The target is a sigma-70 family RNA polymerase sigma factor from Fulvivirga sp., or possibly one domain of it. The binding site is largely helical and mixes aromatic and aliphatic side chains with charged ones. The binder is a 64-residue minibinder with two helices joined by a loop. All structures and binding effects here are inferred by computation, not observed in experiments.

Target sequence: MKRIALDTFTDLELCDLLRESSHRTLKYIYDKHWQSLYQHSYKFLKDEELAKDVVQEVFFDFWKRREELKIDNIRAYLFQSVKFQSLKNLRRLDNLDIYEAHFENFLSSNNTQEQLDFDELNLVIKNSLNELPEKYRQMFEMSKFEHLSNKEIAERLSLSTRTVEWYLLKISKHLKTSLAYCSHLLIALFA

Starting binder, the first parent sequence: SKEAEKIIKQMQKLLVKASRIFELIIDDSDGYDNEEFNKEFFKAYNRTILKLIFLKKKLKELMQ

The two are predicted to dock like this:
């Protein structure tokens, strides 16, 4: 009797096999995704060794949690894990050293001027969003500020989930351009 | 002064970090939208912006 090829299994079925400690299934998932996950991590970290470490940590954690995971989209889960691990690495890079204690005191002060400066930077993001048609801006705000899923957004706007995914991709490309402008504006504000 | 240059260099690094965190916020290649992850990304972004505001204040004090 021939073994069933793993590429015929749904992601839920692959998770079932992982819960049974199938190393073959883990290797299959790893071989399928490791390179795109590495490229994705490198996009954010710009460091080959850190990006390799992120991919290894993502798969180690994925295997470790195999008994509790019930995932219908393994690729999306792994990419989200890369984003989270990349964020953790970015946090380690912003130590203020001698100013760290002063910064913590600053946070507790609730200074009105510091609050206004913070609001100004958030306004730059909102102004970039205002360059989009109202419908696109509403979707981005639902997704990123209200934390609604694409399915929930689709239901509220009477669209298919695929249509919402398309619009959010278009918004992301627009904001990448605006982010370059936002970085320039931030430098100007701090000059 | 050397202190002002150090602060400016730190601010430049934080601007790069803020840009990279924002790319994580707007990245939709994962197909999932997880409320807890989005909150962590915005929290990290806001803290980075607050560090920039703090350093701007320190720099202003040094240049007076």
């Amino acid at each position: 009797m021939k073994r069933i090829a793993l590429d015929t299994f749904t992601d839920l079925e692959l998770c079932d096999l992982l819960r049974e400690s199938s190393h073959r299934t883990l290797k299959y998932i790893y071989d399928k995704h490791w390179q795109s996950l590495y490229q994705h991590s490198y996009k954010f970290l710009k460091d080959e060794e850190l990006a390799k470490d992120v991919v290894q940590e993502v798969f180690f954690d994925f295997w470790k949690r195999r008994e509790e995971l019930k995932i219908d989209n393994i690729r999306a889960y792994l990419f989200q894990s890369v984003k989270f691990q990349s964020l953790k690495n970015l946090r380690r890079l912003d130590n203020l050293d001698i100013y760290e204690a002063h910064f913590e005191n600053f946070l507790s002060s609730n200074n009105t001027q510091e609050q206004l400066d913070f609001d100004e930077l958030n306004l730059v993001i909102k102004n970039s969003l205002n360059e989009l048609p109202e419908k696109y801006r509403q979707m981005f705000e639902m997704s990123k500020f209200e934390h609604l899923s694409n399915k929930e957004i689709a239901e509220r706007l009477s669209l298919s989930t695929r249509t919402v995914e398309w619009y959010l991709l278009k918004i992301s490309k627009h904001l990448k351009t605006s982010l370059a402008y936002c970085s320039h504006l931030l430098i100007a504000l701090f000059a | 002064s050397k202190e002002a240059e150090k602060i400016i260099k730190q601010m430049q690094k934080l601007l790069v970090k803020a840009s990279r965190i924002f790319e994580l916020i707007i990245d939709d290649s994962d197909g999932y939208d997880n409320e807890e992850f989005n909150k962590e990304f915005f929290k990290a972004y806001n803290r980075t912006i607050l560090k920039l505001i703090f350093l701007k204040k320190k720099l202003k004090e040094l240049m007076q």

Leu15→Phe alters a first-helix residue that rests against the target's Leu186 and Ile187. The predicted change in binding is negligible, and the parent sequence stays. The ring keeps both partners and adds target Ser183, so this hydrophobic patch seems to accept extra bulk without rewarding it.

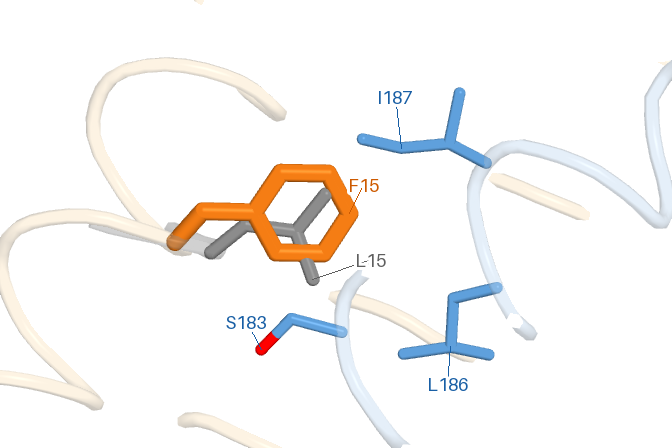
Leu15→Phe beside target Ser183, Leu186 and Ile187, with the old side chain in gray, the new in orange and target residues in blue. Each close-up shows one of several predicted models, with close polar atoms joined by dashes; only those that persist from model to model count as bonds in the text.

In Leu14→Glu/Arg47→Asp/Lys51→Leu, the original Leu14 touches target Asp94, Arg47 forms salt bridges with target Glu100 and Glu104, and Lys51 pairs with Asp94. According to the structural model, binding decreases, and the mutant is dropped. It has no reliable pose. Placing acids near acidic target residues while removing two positive charges plausibly causes repulsion, though no one substitution can be blamed.

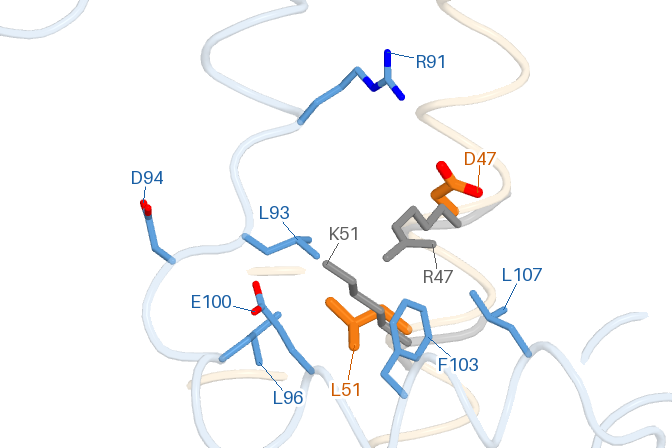
Lys51→Leu and Arg47→Asp near target Asp94, Leu96, Glu100 and Phe103.

Asp27→Trp/Phe42→Ile/Phe54→Leu replaces a loop acid paired with target Lys43 and Lys83, a ring against target Phe145, and another amid target Leu96, Tyr99, His102, Phe103 and Phe106. This mutant looks like a step backward in predicted binding and is set aside. The model cannot place it with confidence. Lost charge pairing and lost aromatic surface could both contribute.

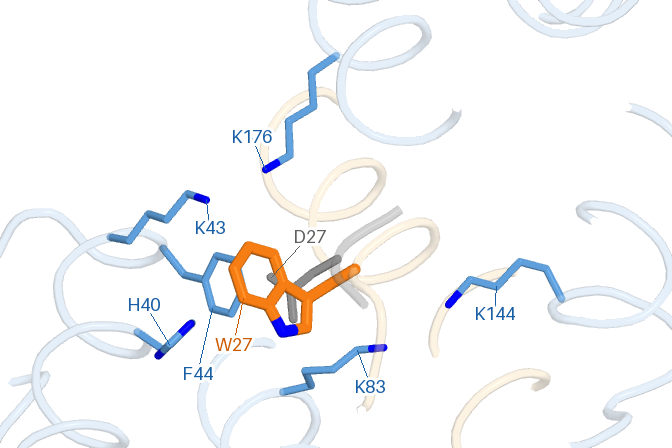
Asp27→Trp near target His40, Lys43, Phe44 and Lys83.

Phe41→Tyr adds a hydroxyl to a second-helix ring lying on the target's Lys83 and Leu87. If the binder takes it on, engagement will likely be enhanced, so the mutant becomes the parent sequence. Tyr41 keeps both contacts, packs against target Phe84 and hydrogen-bonds to its backbone. The gain probably comes from extending the contact without giving up the ring.

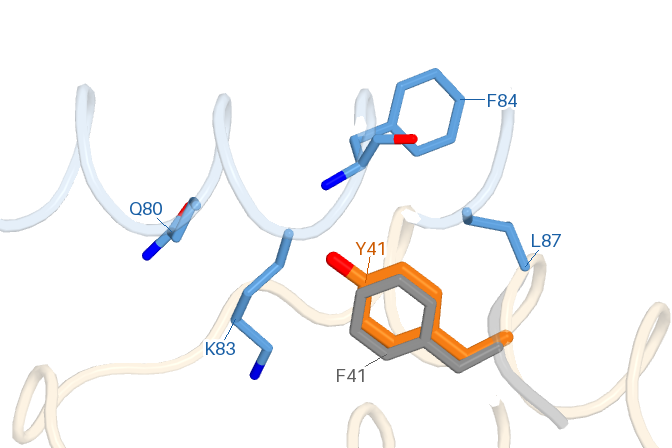
Phe41→Tyr with target Gln80, Lys83, Phe84 and Leu87.

Lys51→Gln removes a second-helix charge that, in the current parent, pairs with target Asp94 and lies against Phe103. Compared with the parent sequence, it produces tighter predicted binding and is carried forward. Gln51 sits against target Leu96 and Phe103, while both it and binder Lys17 lose their salt bridges to Asp94. A neutral, polar side chain may suit this partly hydrophobic spot better than a charged one.

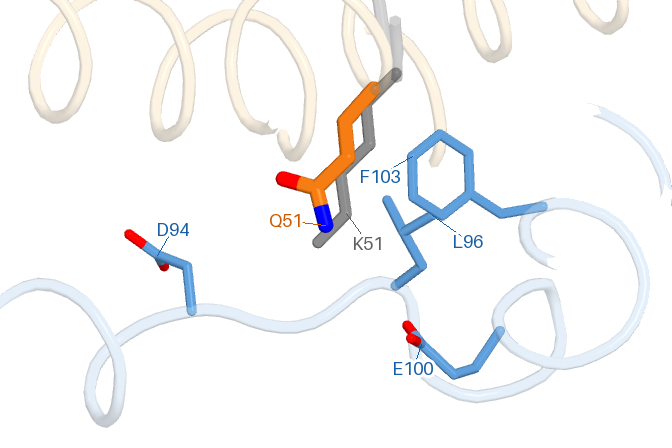
Lys51→Gln among target Asp94, Leu96, Glu100 and Phe103.

Asn38→Gln lengthens a second-helix side chain that touches the target's His147. After this substitution, the binder is expected to bind tighter, and it is kept. The contacts are unchanged and do not explain the gain, though glutamine generally suits helices better than asparagine.

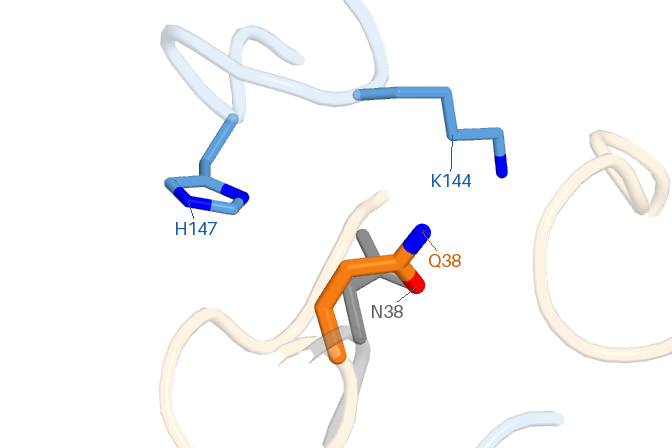
Asn38→Gln near target Lys144 and His147.

Gln10→Lys/Ile25→Phe/Ala44→Ser spans both helices. Binder Gln10 and Ile25 hydrogen-bond to target Asn95 and Lys144, respectively, with Gln10 also touching Leu96, while Ala44 only grazes target Leu87. The predicted change in binding is an increase, and all three enter the parent sequence. Lys10 adds a salt bridge to target Asp97, Phe25 packs against Lys144 and Phe145, and Ser44 hydrogen-bonds to Arg91, although binder Gln38 loses touch with His147. Each new contact is chemically sensible, but the credit cannot be divided.

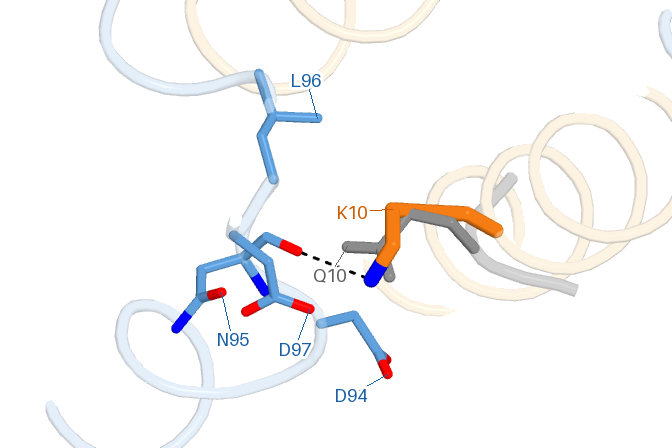
Gln10→Lys beside target Asp94, Asn95, Leu96 and Asp97.

Phe54→Leu, now alone, shrinks the second-helix side chain nestled among target Leu96, Tyr99, His102, Phe103 and Phe106. According to the structural model, binding decreases sharply, so Phe54 stays. Of those partners Leu54 keeps only Tyr99, and it now touches Glu114. Binder Glu3 and Ile7 also lose Tyr99, suggesting that the ring fills the aromatic cluster and steadies the neighboring helix too.

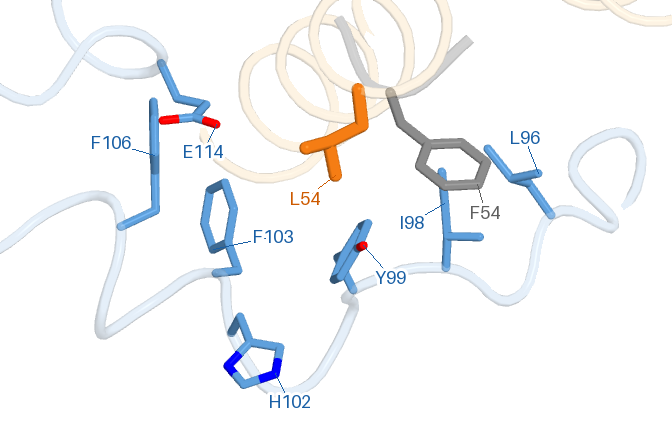
Phe54→Leu with target Leu96, Tyr99, His102, Phe103, Phe106 and Glu114.

Glu23→Asp/Leu24→Tyr/Gly31→Asp alters the end of the first helix and the loop. Glu23 lies against target Phe44 and Lys176, Leu24 fits among Phe44, Lys83, Ser86 and Leu87, and Gly31 brushes Asn150. In prediction, this looks like a long step backward, and the parent sequence stands. No dependable pose emerges. Crowding at position 24, shorter reach at 23 and a stiffer loop are all possible causes.

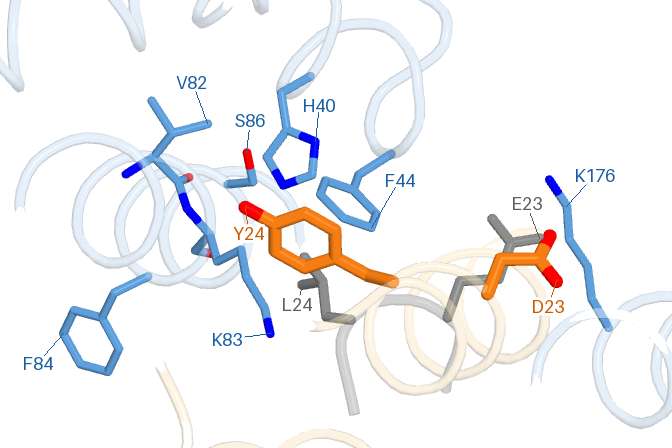
Leu24→Tyr and Glu23→Asp laid onto the parent's pose, near target His40, Phe44, Lys83, Ser86 and Lys176.

Val16→Ile enlarges a first-helix residue with no consistent target contact. If the binder takes it on, engagement will likely be preserved, and the parent keeps Val16. Ile16 finds no steady partner either, which fits a position outside the interface.

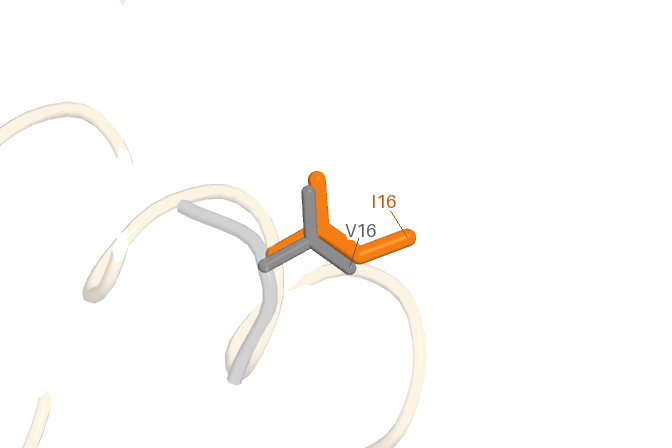
Val16→Ile, with no target residue close enough to draw.

In Arg20→Gln/Phe37→Tyr/Phe54→Leu, Arg20 starts out hydrogen-bonded to the target's Leu45 backbone and against Lys46 and Leu90. Phe37 rests on target Gln80 and Phe84, and Phe54 occupies the aromatic cluster. Compared with the parent sequence, the mutant gives far looser predicted binding and is discarded. Gln20 keeps Leu90 and bonds to the Phe44 backbone instead, Tyr37 keeps only Phe84, and Leu54 leaves the cluster. Since Phe54→Leu is so costly alone, the other two substitutions are hard to judge.

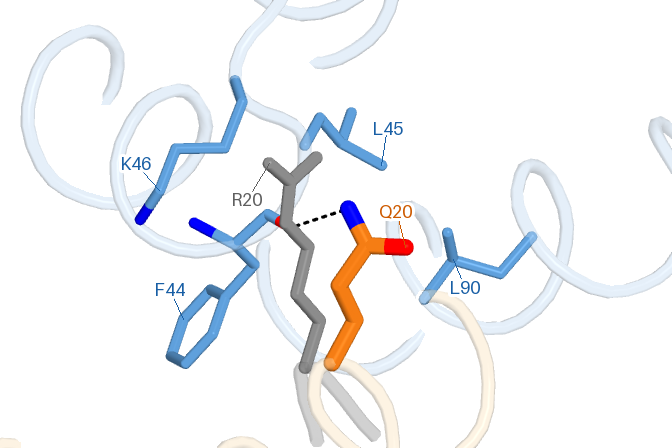
Arg20→Gln beside target Phe44, Leu45, Lys46 and Leu90.

Leu24→Tyr by itself replaces the leucine held among target Phe44, Lys83, Ser86 and Leu87. Afterward, the binder is expected to bind much more loosely, so Leu24 remains. Tyr24 gains a hydrogen bond to target His40 but loses Ser86 and the backbone hydrogen bond to Lys83. Contacts shift as far away as binder Lys10, suggesting that the ring is too large and displaces the helix. This could also account for the earlier triple mutant containing it.

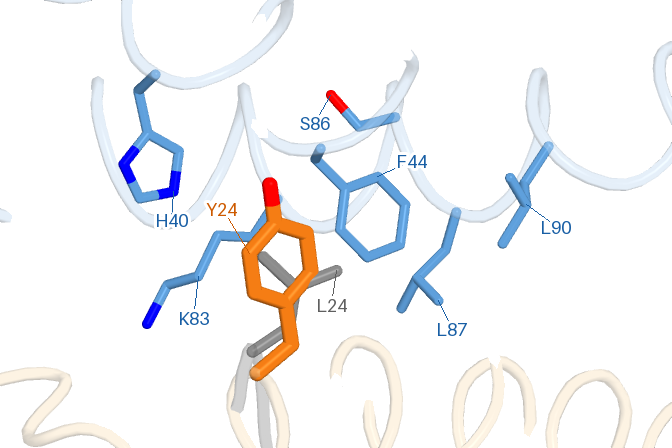
Leu24→Tyr among target His40, Phe44, Lys83, Ser86 and Leu87.

Leu55→Arg puts a charge on a second-helix position that packs against the target's Leu96. The predicted change in binding is a large decrease, and the substitution is not kept. Arg55 forms salt bridges with target Asp97 and Glu100, but the Leu96 contact disappears and binder Lys10 loses Asp97. The new charge pairs apparently cannot replace the hydrophobic packing.

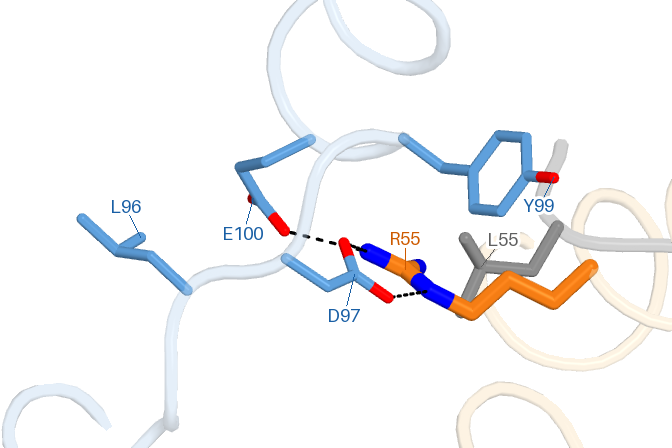
Leu55→Arg near target Leu96, Asp97, Tyr99 and Glu100.

Glu3→Asp shortens an acid near the binder's N-terminus that hydrogen-bonds to target Tyr99. According to the structural model, binding is essentially unaffected, and the parent sequence is retained. Asp3 makes no lasting contact, so that peripheral hydrogen bond probably contributes little.

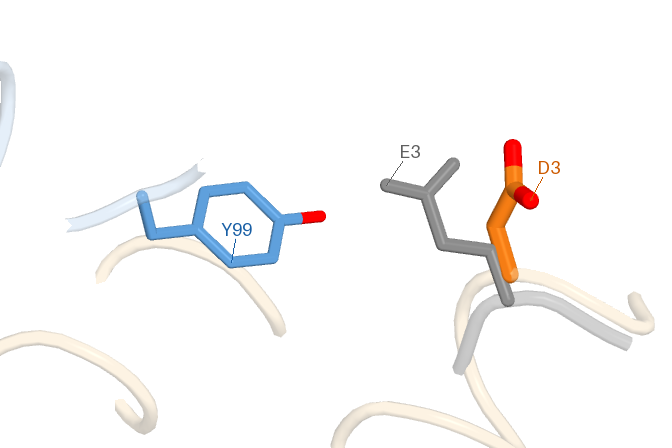
Glu3→Asp near target Tyr99.

Glu35→Phe/Phe37→Leu/Lys39→Arg changes the start of the second helix, where Glu35 touches target His147, Phe37 lies on Gln80 and Phe84, and Lys39 hardly reaches His147. The mutant looks like a major setback in predicted binding and is not adopted. Phe35 and Leu37 keep the same partners, Arg39 has no steady one, and binder Leu24, Phe25 and Glu40 lose some contacts. The region may be seated less well, but the contacts do not single out a cause.

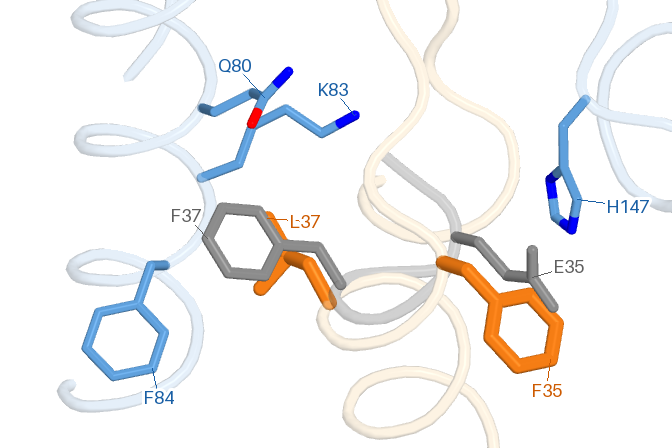
Phe37→Leu and Glu35→Phe with target Gln80, Lys83, Phe84 and His147.

The best design carries Gln10→Lys/Ile25→Phe/Asn38→Gln/Phe41→Tyr/Ala44→Ser/Lys51→Gln. Its predicted binding is far better than that of the starting binder, and its interface is modelled with confidence.

Final sequence: SKEAEKIIKKMQKLLVKASRIFELFIDDSDGYDNEEFQKEYFKSYNRTILQLIFLKKKLKELMQ

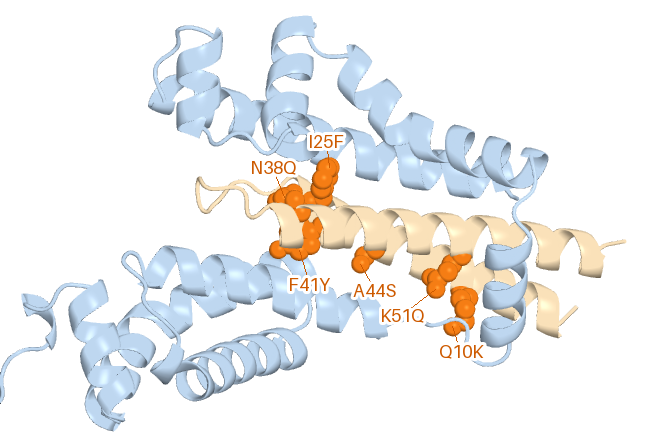
The final complex, with the target in pale blue, the binder in pale orange and side chains that differ from the start as orange spheres.

The predictions favor a binder with well-fitted hydrophobic anchors: phenylalanine at 54 in the target's aromatic cluster, leucine at 55 against target Leu96, and a compact leucine at 24 between target Phe44 and Leu87. They also favor tyrosine at 41 beside target Phe84, glutamine at 38 and 51, and, as a group, Lys10, Phe25 and Ser44. Binder Asp27 facing target lysines, Arg47 facing target glutamates and Phe37 against target Phe84 seem worth keeping, although they are changed only in combination with others. Positions 3, 15 and 16 tolerate the modest substitutions tried. The models argue against shrinking the ring at 54, adding bulk at 24, or trading the packing at 55 for salt bridges.